Design review: a minibinder against prophage P1 protein 12

The target was prophage P1 protein 12, a phage transcription regulator from Lactobacillales, possibly represented here by a single domain.

Target sequence: MTYTLRIRELRQKLGLSQSALADKSGVPQTTISAIESGTNLTYETAKKLARALGVSTDELSVEVTE

Starting design, an 89-residue minibinder: SPPTRAHRVFFNMAIDNLERAVKAGDVRLTLLFIADLVRVAVEGGMPREAIEEAYRIKELIERYFGDPKLRERAKKELLKEIKRLRRLQ

Modelled complex:
Amino acid sequence: MTYTLRIRELRQKLGLSQSALADKSGVPQTTISAIESGTNLTYETAKKLARALGVSTDELSVEVTE
Amino acid sequence: SPPTRAHRVFFNMAIDNLERAVKAGDVRLTLLFIADLVRVAVEGGMPREAIEEAYRIKELIERYFGDPKLRERAKKELLKEIKRLRRLQ
Repeated sequence: MTYTLRIRELRQKLGLSQSALADKSGVPQTTISAIESGTNLTYETAKKLARALGVSTDELSVEVTE
Repeated sequence: SPPTRAHRVFFNMAIDNLERAVKAGDVRLTLLFIADLVRVAVEGGMPREAIEEAYRIKELIERYFGDPKLRERAKKELLKEIKRLRRLQ
């Protein structure tokens, strides 16, 4: 079973562009774009994004059930 | 205290990232991802055996993976240890 990241959903709920989230989180915009396309998320990047999005790291993902 | 769901998720993502970088022979990303793996293992409160195995993997990378003459042998051993780590959570 896998997990789906909620970064795009949470960002859009706050009305933030990827560039605005990059500024707020300190994570490069290109990294955010890659993450939202399903690639490379590290624990350290997750912590920065969670802080910027005003959520816990638990809220960054949802379990995909089969 | 036991690991949270988030810690287990990011622990597994760190393992996947590391495995991908090791297979690619990408020394820079391998060093990045082993640091991330150790951090989430410790901060997430993974079992002692998993933390110890993460440090063993870190030692193998630091000692052997950067040397082009040893990299293919190190890659094989690292993939074996990564498989073991997946079973220790």

Nothing here was measured; all structures and effects are predictions.

The starting design sat on the target through two helices. On helix 1, R5 and A6 lay by target D58, H7 met target Y43, and V9 and M13 covered target Y3, L5 and L41. Binder F10 rested among target L41, Y43, A46, T57 and L60. Helix 2 crossed target N40 to K47, with D36 hydrogen-bonded to the target backbone and R39 and E43 forming salt bridges to target E44 and K47, respectively. Each mutant was compared with the baseline, the best design up to that point.

Mutant 1. Introduced together, A6K, V9Y and M13Y were predicted to be a large setback for binding. The binder's A6 had touched target T57 and D58, V9 target Y3, and M13 target L5 and L41. The mutant could not be placed reliably on the target. Added bulk along helix 1 may have crowded the interface, but no single edit could be blamed.

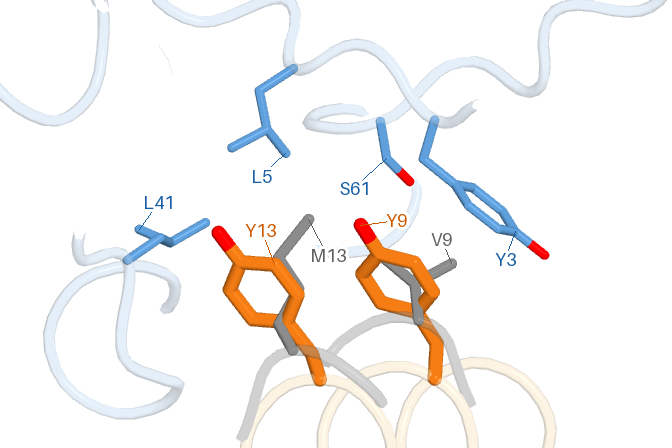
M13Y and V9Y near target Y3, L5, L41 and S61, with old side chains gray, new ones orange and target residues blue. Here and below, any dashes link polar atoms that lie close in one sampled model; the discussion ignores those that don't recur across predictions.

Mutant 2. For V9W, binding was expected to be weaker than the baseline's. Valine had touched target Y3, and tryptophan also reached target L5 and S61. The wider contact brought no benefit, perhaps because so large a ring fitted awkwardly.

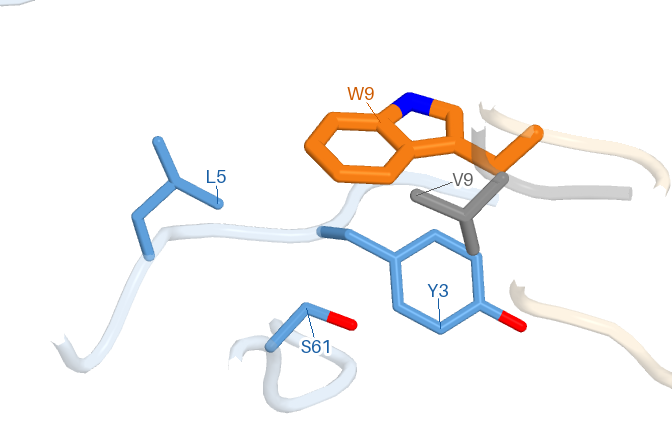
V9W beside target Y3, L5 and S61.

Mutant 3. With A6R, R39N and E43Q, predicted binding was essentially unchanged, and the baseline stayed. The binder's R6 kept contact only with target D58. On helix 2, N39 and Q43 both hydrogen-bonded to target E44, replacing the salt bridges and removing the like-charge approach of binder E43 to that glutamate. Binder N17 and D36 lost hydrogen bonds to the target backbone. Gains and losses may have cancelled.

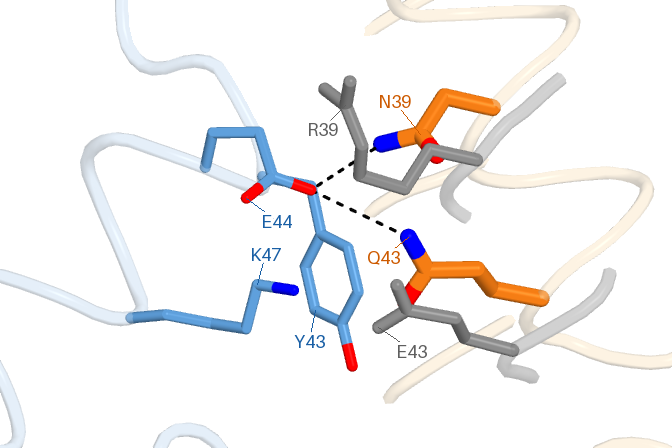
E43Q and R39N near target Y43, E44 and K47.

Mutant 4. R5H and F10L together were a predicted improvement for binding. The binder's R5 had hydrogen-bonded to target D58 and S61, whereas H5 lay along the strand from target S61 to E63 and bonded to the E63 backbone. Binder L10 kept target L41, Y43 and A46 but no longer reached T57 or L60. Binder T4 picked up target D58, while A6, H7 and N17 lost hydrogen bonds. Helix 1 seemed to have settled differently, though neither edit could be credited alone. Both entered the baseline.

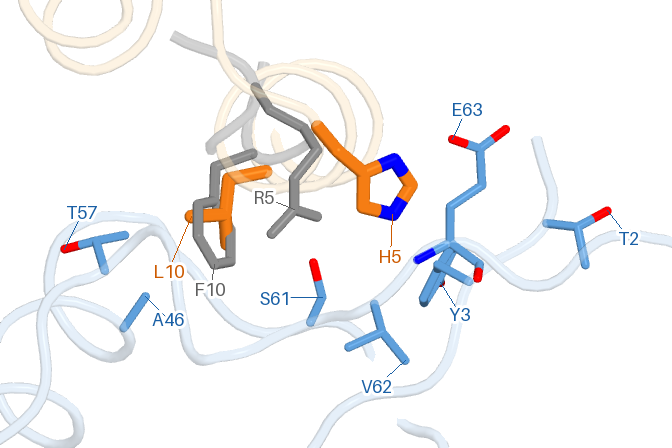
R5H and F10L with target T2, Y3, A46, T57, S61, V62 and E63.

Mutant 5. The H7Q mutant was expected to bind far more weakly than the baseline. Histidine on helix 1 had rested against target Y43, and with glutamine no dependable binding arrangement emerged. A flexible amide may have been a poor substitute for a compact ring here.

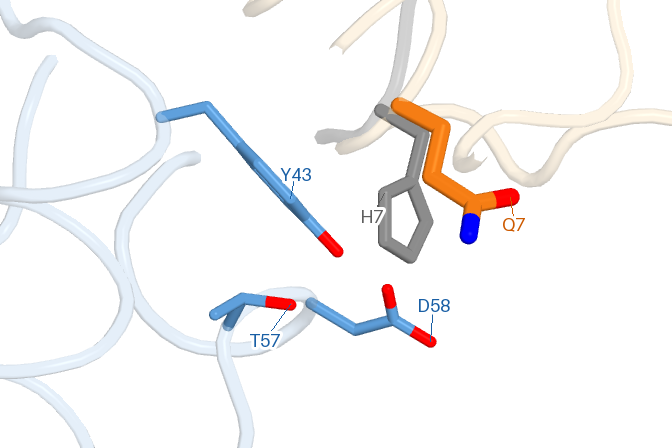
H7Q near target Y43, T57 and D58.

Mutant 6. When A6E was introduced, predicted binding was greatly weakened. The alanine had sat against target D58, and the mutant's position on the target became uncertain. Repulsion between the new carboxylate and target D58 was a plausible cause.

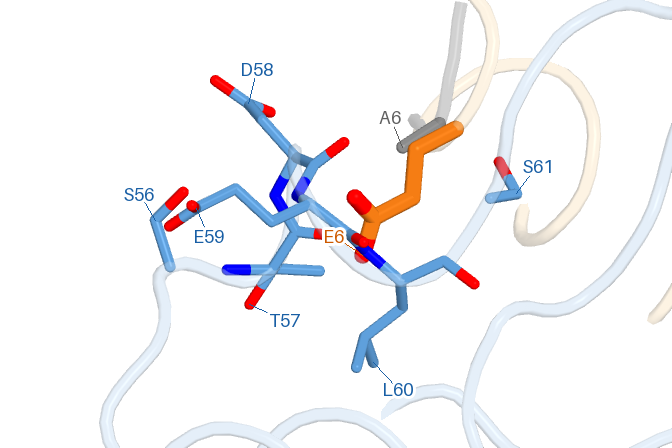
A6E, overlaid on the earlier design's pose, beside target S56 to S61.

Mutant 7. R8K was a predicted setback for binding. Arginine on helix 1 had touched target M1, while lysine made no lasting contact with the target. Since the charge was conserved, arginine's reach or its flat guanidinium group may have mattered.

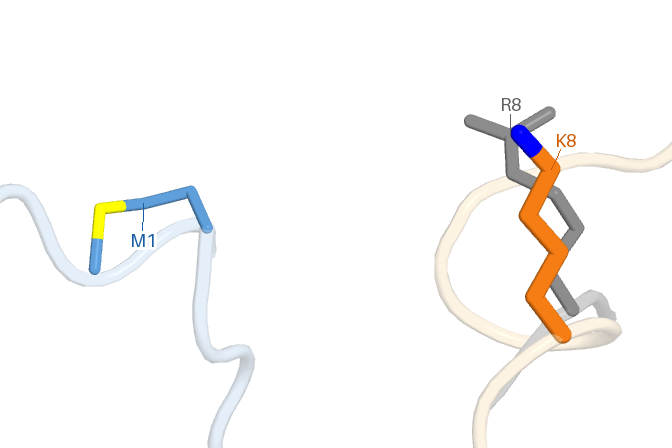
R8K near target M1.

Mutant 8. For R8Y, modelled binding was weaker than the baseline's. Tyrosine also failed to hold target M1. In addition, binder H5 lost its bond to the target E63 backbone and H7 left target Y43, suggesting that this edge position influenced how helix 1 sat.

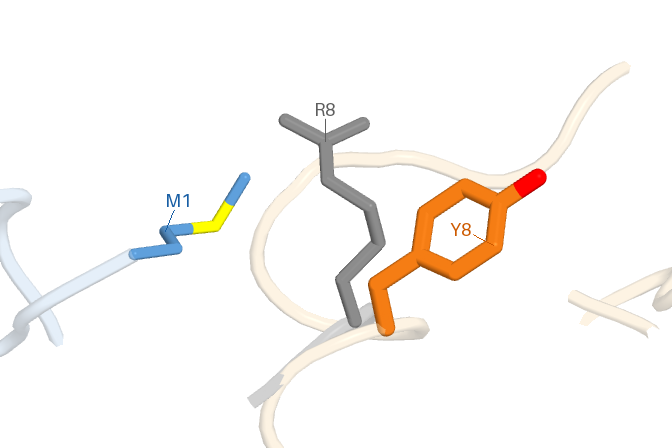
R8Y near target M1.

Mutant 9. With F33I, D36M and R39K on helix 2, predicted binding fell sharply. The binder's F33 had covered target T42, D36 had hydrogen-bonded to the backbone of target Y43 and E44, and R39 had paired with target E44. No convincing complex was found. Methionine could not reproduce aspartate's hydrogen bonds, which made D36M a suspect, but it was not tested alone.

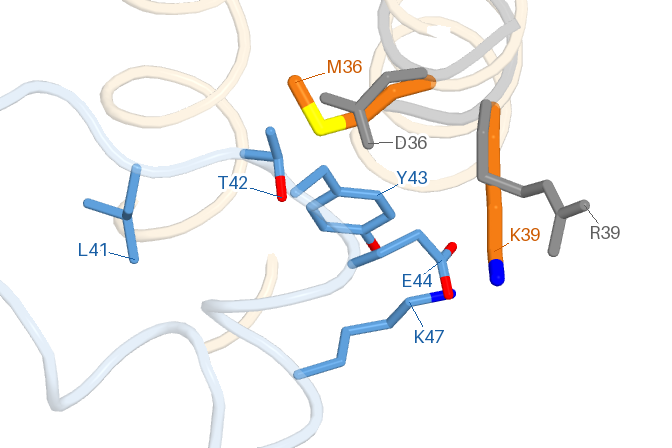
D36M and R39K, overlaid on the earlier design's pose, near target L41, T42, Y43, E44 and K47.

Mutant 10. T4N, in the loop before helix 1, was predicted to be a large setback for binding. Asparagine kept threonine's hydrogen bond to target D58 but not its close packing, and binder H5 lost target V62. These small changes did not account for the size of the drop.

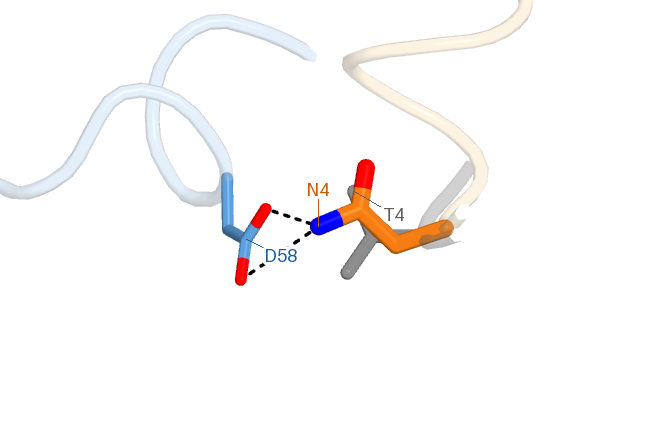
T4N beside target D58.

Mutant 11. The mutant combining A6R, R8Q and R20H was expected to bind far more weakly than the baseline. The binder's A6 had touched target D58, R8 had touched target M1, and R20 had only grazed target N40. The new complex was too uncertain to read. A6R had been tolerated in mutant 3, in a different setting, while earlier replacements of R8 had cost something, so R8Q may have contributed.

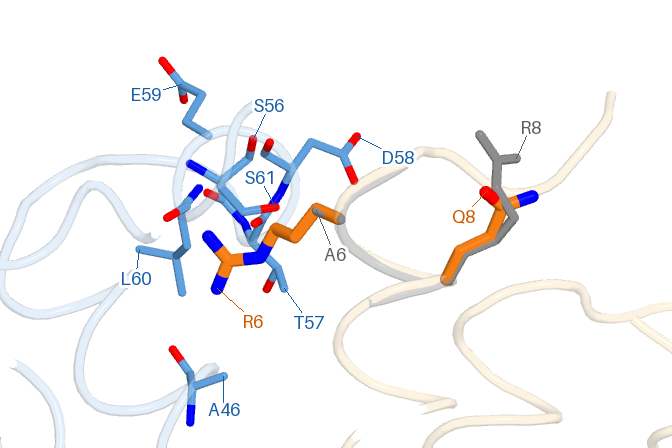
A6R and R8Q, overlaid on the earlier design's pose, with target A46 and S56 to S61.

Mutant 12. When A6S was introduced, predicted binding improved. Serine kept alanine's contact with target D58 and added hydrogen bonds to the backbone of target D58 and S61 and to the S61 side chain. Binder H7 moved from target Y43 to a hydrogen bond with target T57. The hydroxyl probably satisfied nearby polar groups at little cost in space. A6S was carried forward.

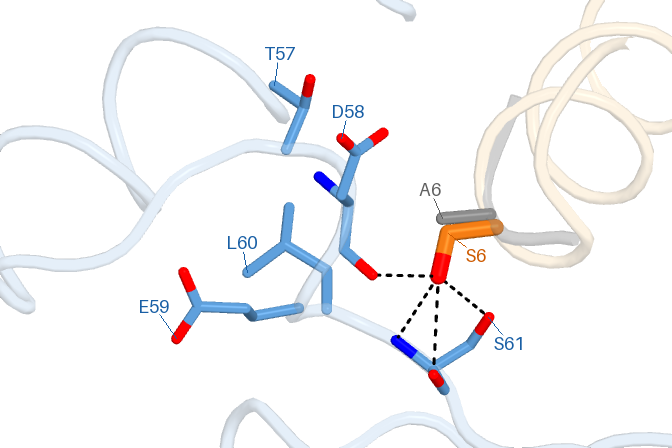
A6S beside target T57 to S61.

Mutant 13. Introduced together, T4S, R39E and E43D were a predicted improvement for binding. The binder's S4 kept the hydrogen bond to target D58. Binder R39 had paired with target E44 but also lain near the positive K47, whereas E39 formed a salt bridge with that lysine. Binder D43 gave up its predecessor's bridge to K47 and stayed hydrogen-bonded to target Y43, and binder D36 no longer lay close to the negative charge of target E44. Better charge matching was a likely explanation, though no edit was isolated. All three entered the baseline.

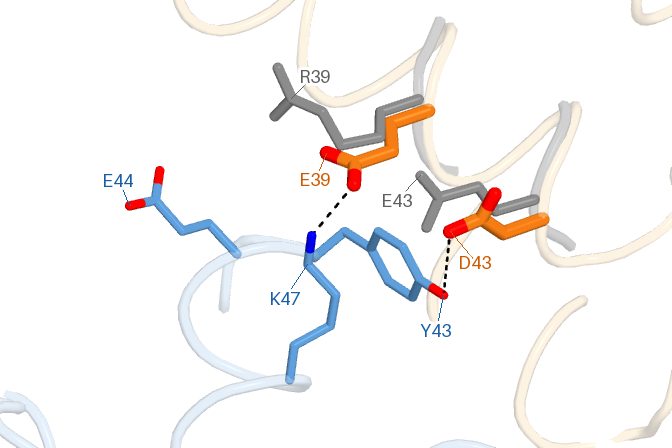
R39E and E43D near target Y43, E44 and K47.

Mutant 14. For R8M, binding was expected to be much weaker than the baseline's. Arginine had by now only brushed target M1, and methionine made no steady contact. Binder S6 and H7 gained contacts, but H5 came away from target V62 and E63. This again pointed to an indirect role for R8.

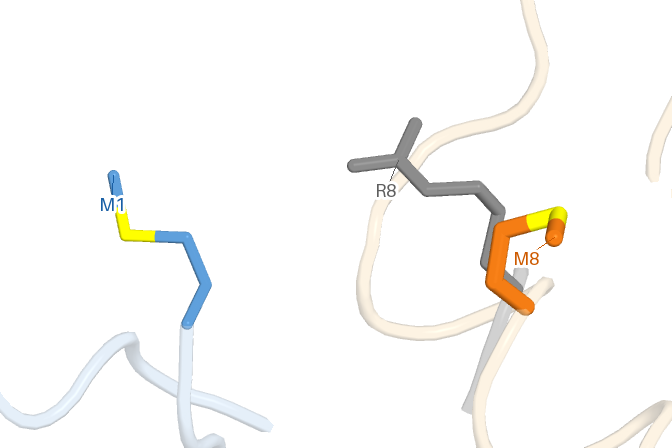
R8M near target M1.

Mutant 15. With S6N, H7M and V9Y, predicted binding was greatly weakened. The binder's N6 bonded to the backbone of target T57 instead of D58 and S61. Binder M7 touched target Y43 but could not make histidine's hydrogen bonds to T57 and D58, and Y9 traded target M1 for L5 while keeping Y3. Binder H5 also lost target S61 and V62. The larger residues may have displaced the start of helix 1, though their shares could not be separated.

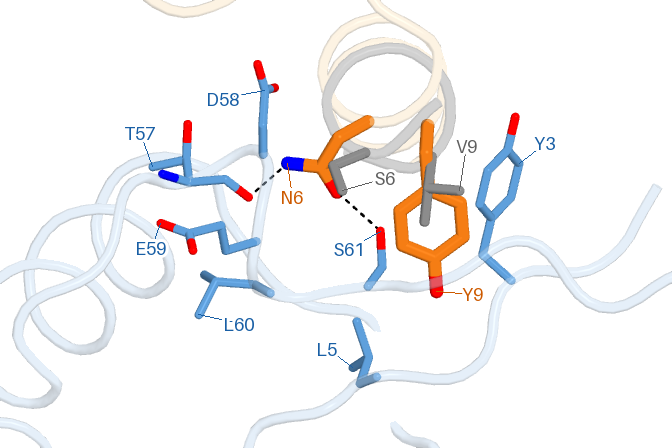
S6N and V9Y with target Y3, L5 and T57 to S61.

Mutant 16. R8Q, E39L and V40A together were a large predicted setback for binding. The binder's Q8 grazed target M1 as arginine had, and L39 and A40 both still touched target Y43. However, the salt bridge to target K47 was gone, as was the hydrogen bond from binder H5 to target S61. The lost charge pair, the removal of R8 and the smaller residue at 40 could each have contributed.

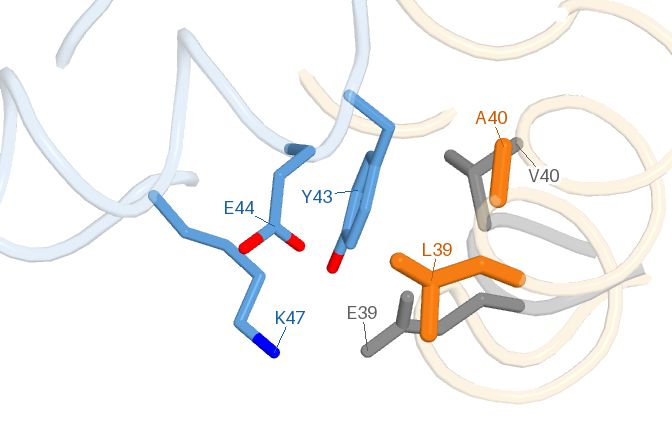
E39L and V40A near target Y43, E44 and K47.

Mutant 17. The mutant carrying H5K and L10F was expected to bind far more weakly than the baseline. The binder's K5 formed a salt bridge with target E63 but gave up histidine's hydrogen bonds along target S61 to E63. Binder F10 regained target T57 and L60, and H7 gained contact with target Y43. These additions apparently did not make up for the loosened hold on the strand.

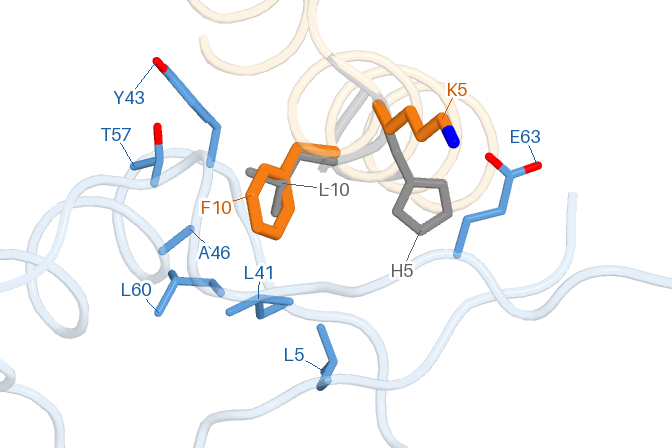
L10F and H5K with target L5, L41, Y43, A46, T57, L60 and E63.

Mutant 18. When H5Y was introduced, predicted binding was about the same, and the baseline was kept. Tyrosine lost histidine's hydrogen bonds to target S61 through E63 but still lay against V62 and E63. It also reached target M1 and Y3 and bonded to the backbone of target T2. A different ring with a polar group thus seemed able to find an equivalent hold.

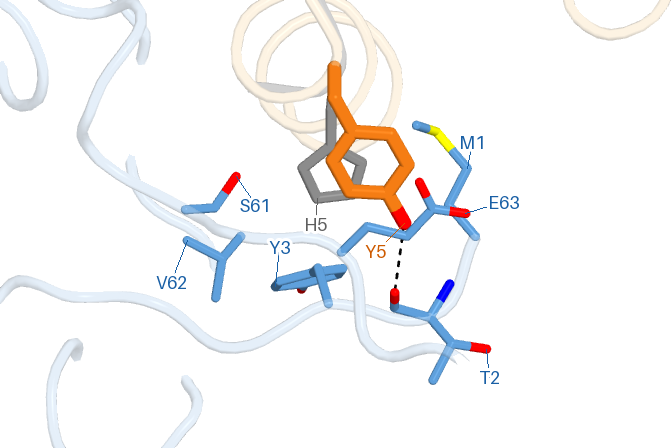
H5Y among target M1, T2, Y3, S61, V62 and E63.

Mutant 19. On its own, H5K was predicted to be a large setback for binding. Lysine again reduced histidine's spread of contacts to target E63 alone, and binder S6 shifted from the backbone of target D58 and S61 to that of T57. An exposed salt bridge was probably a poor trade for a ring lying along the strand. H5K could therefore explain mutant 17 by itself, leaving the effect of L10F open.

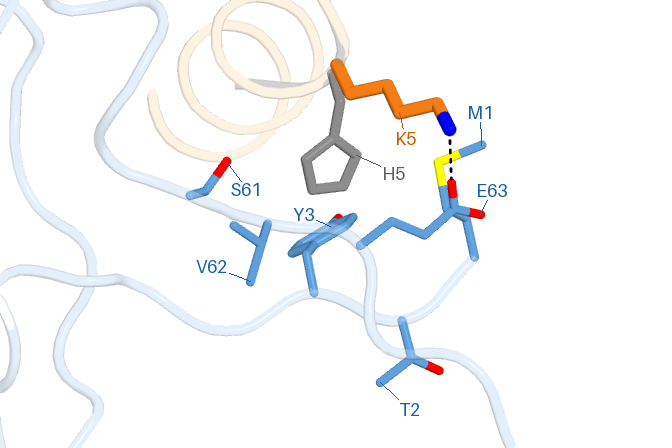
H5K among target M1, T2, Y3, S61, V62 and E63.

The best design overall was mutant 13, which carried T4S, R5H, A6S, F10L, R39E and E43D. Its modelled interface was confident, and it was predicted to bind far better than the starting design.

Final design: SPPSHSHRVLFNMAIDNLERAVKAGDVRLTLLFIADLVEVAVDGGMPREAIEEAYRIKELIERYFGDPKLRERAKKELLKEIKRLRRLQ

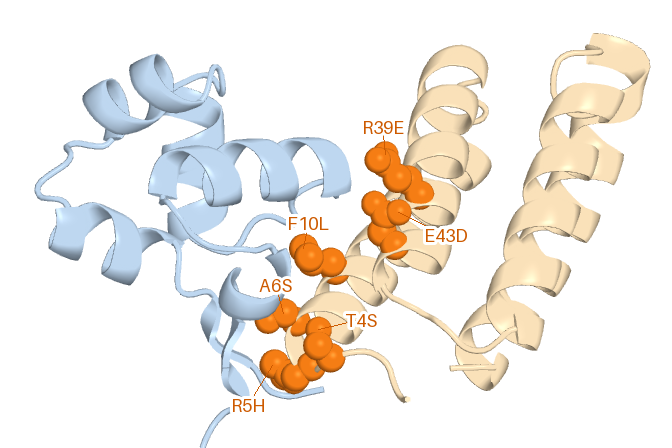
The whole final complex, with the target pale blue, the binder pale orange and side chains that differ from the start as orange spheres.

Against target T57 to E63, the predictions favored a compact polar group of binder residues at positions 4 to 7: serine or threonine at 4, a hydrogen-bonding ring such as histidine or tyrosine at 5, serine at 6 and histidine at 7. They disfavored asparagine at 4, lysine at 5, glutamate at 6 and glutamine at 7. Arginine was preferred at binder position 8 despite its slight direct contact.

Over target Y3, L5, L41, Y43 and A46, the favored design used the moderate-sized hydrophobic residues V9, L10 and M13. Tryptophan at 9 was disfavored, and tyrosine there appeared only in poorly rated combinations. Leucine at 10 was supported only together with H5.

On helix 2, the predictions favored keeping F33 on target T42, D36 at the backbone of target Y43 and E44, and V40 on target Y43, with E39 facing target K47 and D43 bonded to target Y43. That evidence came entirely from combined edits. Across the site, extra bulk or a new salt bridge did not by itself improve predicted binding, and the largest drops with a readable complex often came with binder H5 loosening from the target strand.